How do you cover a greasy patch of protein when acidic side chains lie right beside it? That was the problem posed by a nuclear transport factor 2 family protein from Actinomycetes, whose loops mix aromatic rings with aspartates and glutamates. The binder was a nanobody. Every structure and outcome here is a model's prediction, plausible but never measured.

The target, possibly one domain of a longer protein: MSATATPDRRQDHGEILALLTAYVFGLDRRDFTRVASVFTEDAVVQNVFDAYLPEGERFSGVTTGGRAVAEGARKLFGSLDATQHLLGAQSIELTETGAHASTQIVAHHHRGSGHYHTGGTYEDDLVRTPDGWRISRRTLHIHWTTGSPDVVLAP

The starting nanobody, numbered sequentially rather than by an antibody scheme: QVQLVESGGGLVQPGGSLRLSCAASGFTLSSYIMGWFRQDPGKEREFVAALADAFGLTAYADSVKGRFTISRDNAKNTLYLQMNNPKPEDTAVYYCARSKKFSFKVGPSAFDYWGQGTQVTVSS

The predicted pose of the binder on its target:
Amino acid sequence: MSATATPDRRQDHGEILALLTAYVFGLDRRDFTRVASVFTEDAVVQNVFDAYLPEGERFSGVTTGGRAVAEGARKLFGSLDATQHLLGAQSIELTETGAHASTQIVAHHHRGSGHYHTGGTYEDDLVRTPDGWRISRRTLHIHWTTGSPDVVLAP
Amino acid sequence: QVQLVESGGGLVQPGGSLRLSCAASGFTLSSYIMGWFRQDPGKEREFVAALADAFGLTAYADSVKGRFTISRDNAKNTLYLQMNNPKPEDTAVYYCARSKKFSFKVGPSAFDYWGQGTQVTVSS
Repeated sequence: MSATATPDRRQDHGEILALLTAYVFGLDRRDFTRVASVFTEDAVVQNVFDAYLPEGERFSGVTTGGRAVAEGARKLFGSLDATQHLLGAQSIELTETGAHASTQIVAHHHRGSGHYHTGGTYEDDLVRTPDGWRISRRTLHIHWTTGSPDVVLAP
Repeated sequence: QVQLVESGGGLVQPGGSLRLSCAASGFTLSSYIMGWFRQDPGKEREFVAALADAFGLTAYADSVKGRFTISRDNAKNTLYLQMNNPKPEDTAVYYCARSKKFSFKVGPSAFDYWGQGTQVTVSS
């Protein structure tokens, strides 16, 4: 039995998983205060479309801070009929400065009969704060999409 | 009715700067992917930059990355292309374009409304 195999490491892994879980439930339940709370105030969040997307240049963008991330999510997803962000395979590694997590994600977006779905990976750097673990840097690599991105635009 | 009107073209020295504007009317600019393209005589239109404002995303051709910046002013419904450190090979007619539908494709066939173009000439 590996009870001495870092009890603090097991608790850290559990807390990090809970943080990532809070993020995706925050999105799907439109709890944007909760969405903002998982990030540090100066967090750098980047979205990148991978080279596997056909017929175009890779789009990317950077948002700074959890409040800005939450406001972007509110504008983009707040009026959708449904979203579902499903976390998949995950790797969490404690580091000298905090932690790094790689998490697969499939995101579903619905409006009427239309849909826009994305598959990707979160690459997160996390830090300990007085209030617990927080994401300090996130890169979302979007590997594939189906449907039409105009579904997420407000009518 | 949809209109795109480019302005701000002209002669610029290498290493200088120039800002192109595209005044949009008949639609809300942030509801579409907006693009800048350029064209030499006798050649196909070439992608320069695109903005997916609703998603907060941009894309740039490799030849202009780090030198050109696409942006917008939503209050004026105007798209911009800031051209820093232009080179003689950037000489072309520049076009503003609006996507047919909101997709992350940047080929000219993905766009259905085009401005009349503005000439940019970078002196050699």

Initially, the binder's CDR loops gathered around the target's F59, while binder F55 and F102 reached toward target P149 and L153. Each step mutated the working design, the best so far, and was compared with it.

From what the model said, S31N, S103T and F104L together likely diminished binding severely. No reliable pose emerged. In the binder's CDR3, F104 had rested against target F49, F59 and P149, whereas S31 and S103 only grazed the target. No single mutation could be blamed.

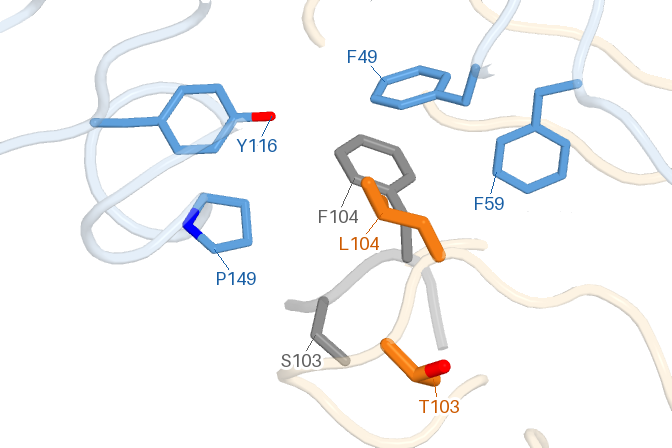
F104L and S103T near target F49, F59, Y116 and P149, with old side chains gray, new ones orange and target residues blue. Each close-up shows one of several predicted models, with close polar atoms joined by dashes; the text counts only contacts that most of the models share.

Our calculations indicated that L57Q, F102H and F104L strongly disfavored complex formation, leaving no convincing pose. Binder L57, in CDR2, had lain against target F49, F59 and S60, and F102 against P149, D150 and L153. Making both more polar may have weakened the hydrophobic contact.

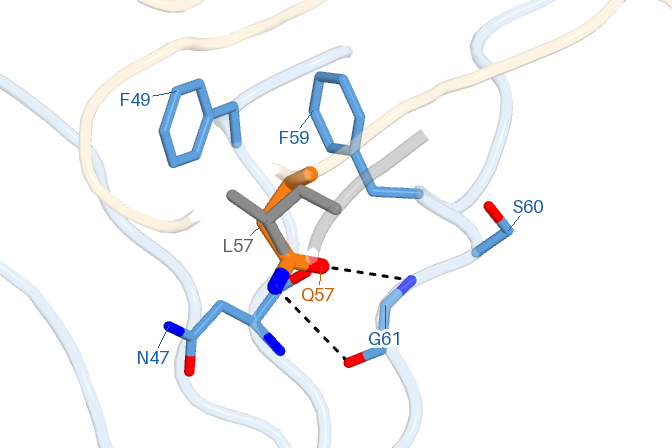
L57Q beside target F49, F59 and S60.

According to the prediction, S103T, F104L and A110Y made the binder better at holding the target. L104 kept target F49 and F59 but let go of P149, T103 still brushed P149, and Y110 made no lasting contact, so the contacts did not explain the gain. Two of these mutations had appeared in the first step, which shows how much their company mattered. This became the working design.

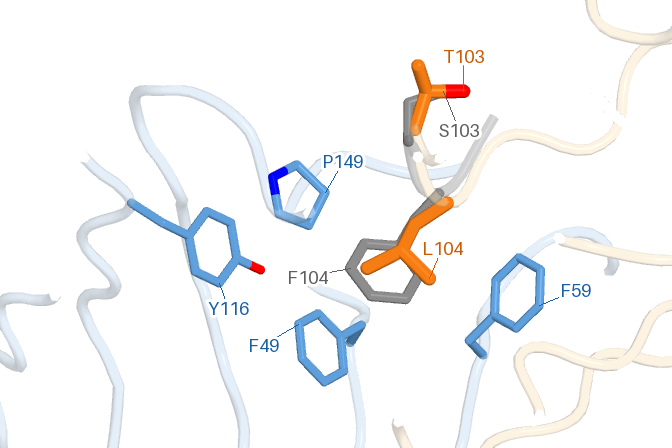
F104L and S103T near target F49, F59 and P149.

Grafting L51P, L57M and L104Y onto the working design greatly loosened its predicted grip. The model could not place the binder with confidence. Both leucines touching target F49 and F59 had been replaced, and a proline may also have distorted the base of CDR2.

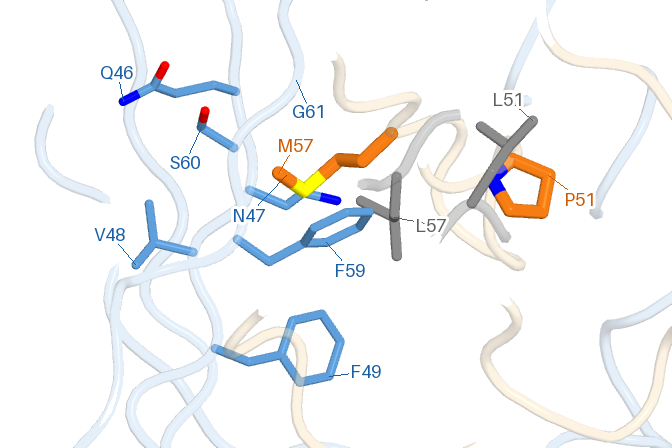
L57M and L51P near target F49, F59 and S60.

A50L, L51M and A52V seemed, in the model, highly unfavorable to binding, and gave no dependable pose. The two CDR2 alanines had sat directly against target F59, so larger side chains plausibly crowded its ring.

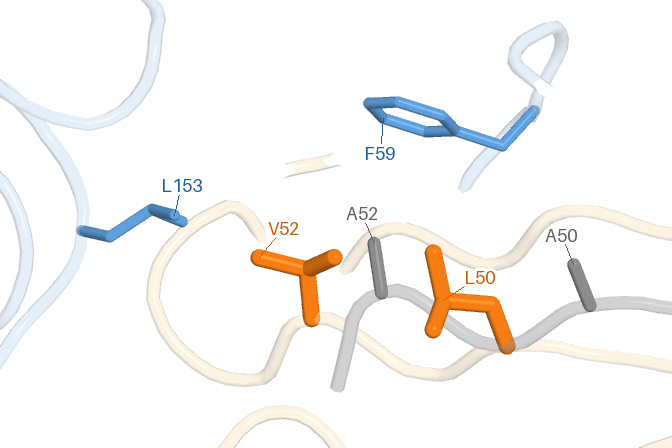
A50L and A52V with target F59 and L153.

Next came L57V, L104V and K105L; predicted binding diminished sharply, with no clear pose. Valine is shorter than leucine and branches nearer the backbone, so it may have fallen short of target F49 and F59. Binder K105, only skimming F59, also lost its charge.

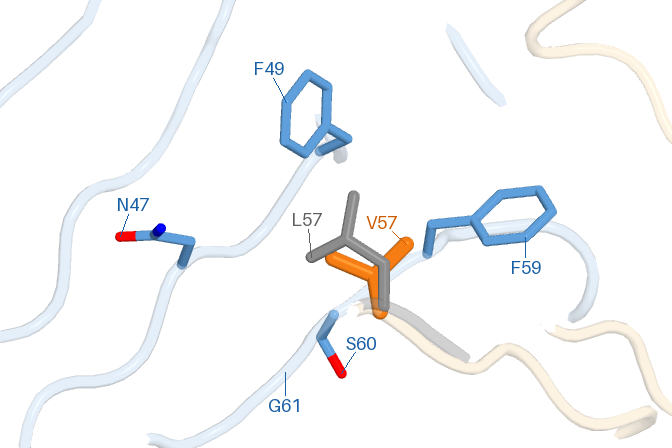
L57V near target F49, F59 and S60, with the variant laid onto the earlier design's pose.

From what the model said, F55L, S99D and D112G likely enhanced binding, and all three were kept. Binder F55 had spanned target L76, P149, V152 and L153; leucine retained only L153, which binder A54 stopped touching. Positions 99 and 112 in CDR3 made no steady contact before or after. The shrinking footprint offered no explanation for the gain.

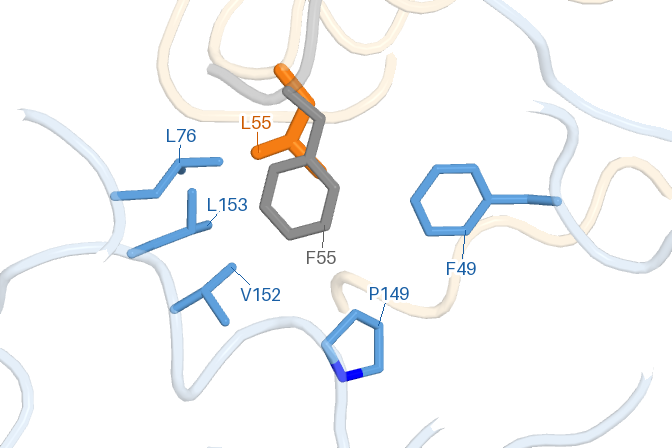
F55L among target L76, P149, V152 and L153.

Our calculations indicated that T58N was roughly neutral toward complex formation. This CDR2 residue formed a backbone-to-backbone hydrogen bond with target S60 either way, which probably explained why the side chain mattered little. The working design kept threonine.

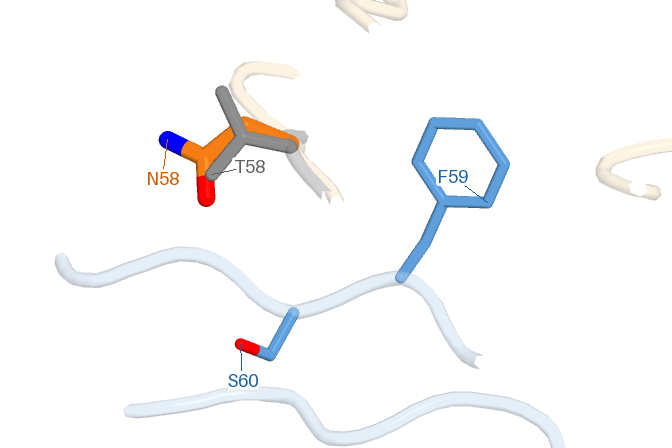
T58N beside target F59 and S60.

According to the prediction, I33F, T103V and L104Q made the binder much worse at holding the target, without a trustworthy pose. CDR1's I33 had leaned on target F59, and L104 by now touched P149 as well as F49 and F59. Added bulk at 33 or a polar amide at 104 could each have upset that cluster.

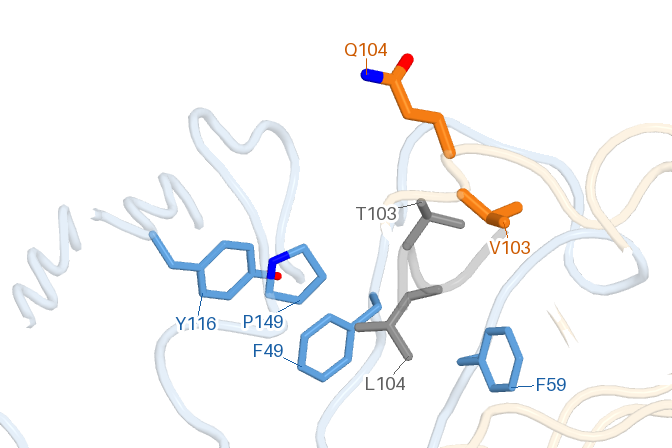
L104Q and T103V near target F49, F59 and P149, with the variant laid onto the earlier design's pose.

Grafting on A52I, T103S and L104F loosened the modelled grip considerably. I52 still met target F59 and F104 met the same partners as leucine, but S103 lost its light touch on P149. Elsewhere, binder K65 stopped packing against target E55, and F102 against D150. Perhaps the extra bulk around F59 nudged these outer contacts apart.

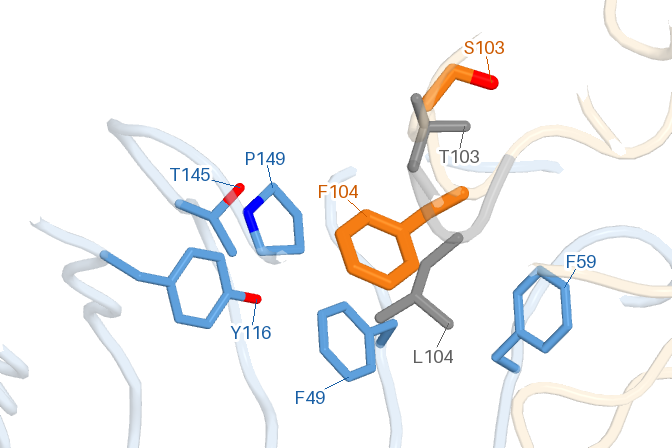
L104F and T103S near target F49, F59 and P149.

A52G, A59F and L104W appeared very unfavorable to computed binding, and no credible pose remained. All three binder positions had touched target F59. Removing a methyl group while adding two large rings probably spoiled the fit around it.

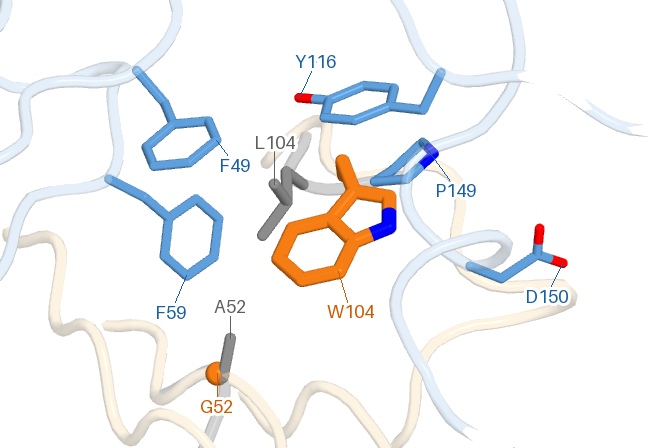
L104W and A52G near target F49, F59 and P149, with the variant laid onto the earlier design's pose.

With G56S, L57F and L104Y, predicted binding fell steeply and the pose became uncertain. Binder G56 had just grazed target S60 and G61, and serine may have restricted that CDR2 turn. The new rings may also have overfilled the leucines' places against target F49 and F59.

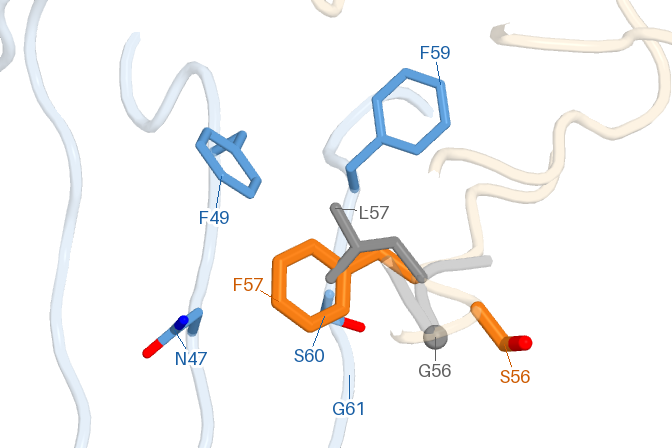
L57F and G56S near target F49, F59, S60 and G61.

From what the model said, V106I alone likely enhanced binding, and it joined the working design. Both side chains lay against target E57 and F59, so isoleucine's extra carbon presumably filled the space better. Meanwhile binder L55 moved from target L153 to L76, and binder D62 was no longer close to the like-charged target E55, possibly easing a repulsion.

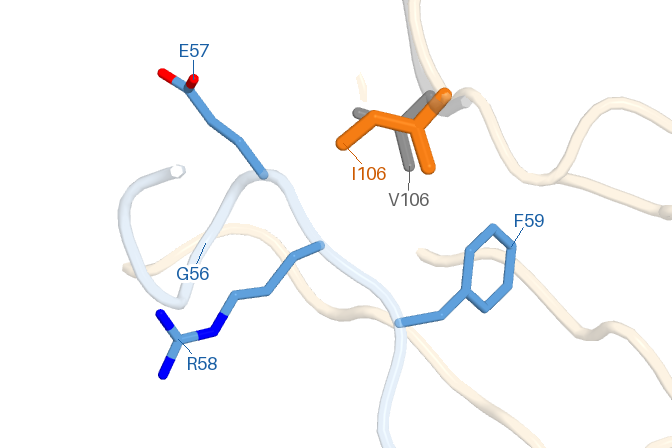
V106I beside target E57 and F59.

Our calculations indicated that the reversions L55F, I106V and Y110A strongly disfavored complex formation. F55 regained its broad hydrophobic contact, V106 kept isoleucine's partners, and position 110 still had no steady contact. However, the binder's framework lost D62's hydrogen bond to the backbone of target G56, and K65's packing and salt bridge with target E55. Those losses may have outweighed the wider contact at 55.

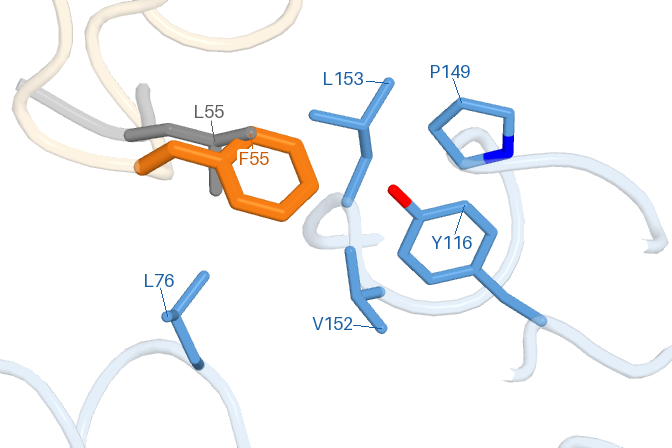
L55F among target L76, P149, V152 and L153.

According to the prediction, A52W, F102L and L104W left the binder far worse at holding the target, with no well-defined pose. Two tryptophans were probably too large for positions touching target F59, and F102L removed the ring that had covered P149, D150 and L153.

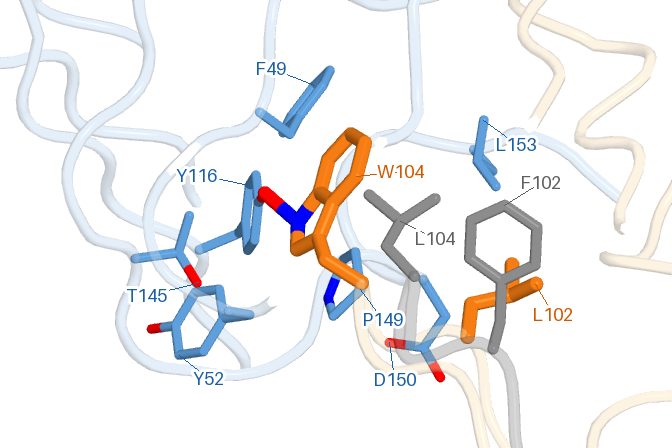
L104W and F102L near target F49, P149, D150 and L153.

Grafting L55G alone onto the working design drastically loosened its predicted grip. Leucine had rested on target L76, but glycine held nothing steadily. The pose shifted, parting binder A52 from target F59 and F102 from P149. A hydrophobic side chain here seemed to steady the wider interface, though glycine's flexibility may also have contributed.

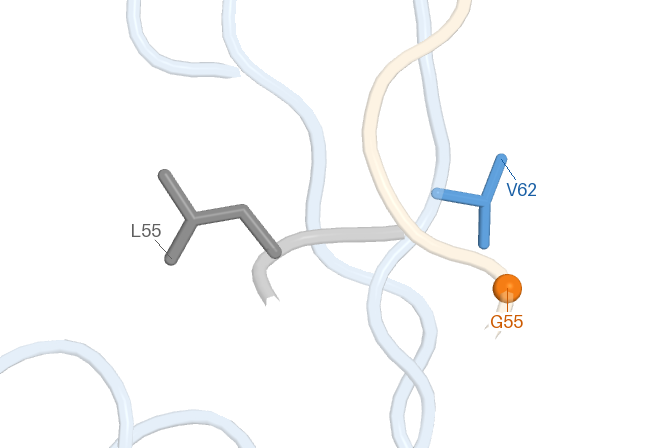
L55G near target V62, with the old binder laid onto the new pose.

The best design overall was therefore the one that gained V106I, also carrying F55L, S99D, S103T, F104L, A110Y and D112G. It was predicted to bind far better than the start, with a confidently modelled interface.

Its sequence: QVQLVESGGGLVQPGGSLRLSCAASGFTLSSYIMGWFRQDPGKEREFVAALADALGLTAYADSVKGRFTISRDNAKNTLYLQMNNPKPEDTAVYYCARDKKFTLKIGPSYFGYWGQGTQVTVSS

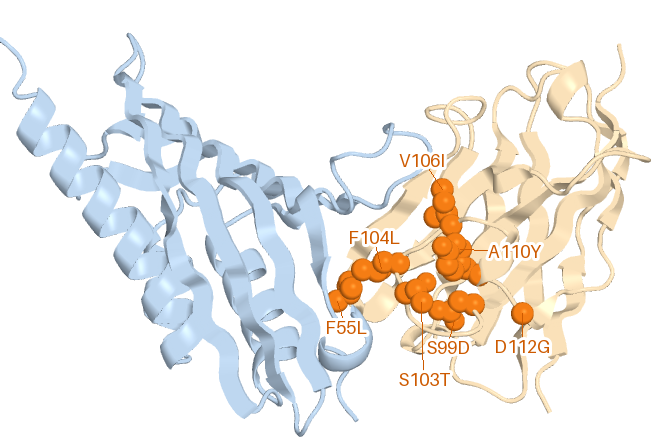
The final complex, with the target pale blue, the binder pale orange and side chains that differ from the start as orange spheres.

What did this target want? The predictions favored a snug, largely aliphatic cradle for its F59: alanines at binder positions 50, 52 and 59, isoleucines at 33 and 106, and leucines at 57 and 104 that also reached target F49. Beyond it, the best design placed a leucine at 55 against target L76 and F102 over P149, D150 and L153. Polar contacts completed the interface, with binder K65 and K105 forming salt bridges to target E55 and D50, and binder D62 and the backbone of T58 hydrogen-bonding to the backbone of target G56 and S60.

The predictions argued against glycine at binder position 55, and against large rings, polar groups or shortened side chains in the cradle, although those cradle mutations came in groups and were never judged singly. The one isolated gain came from a single extra carbon beside the target's F59.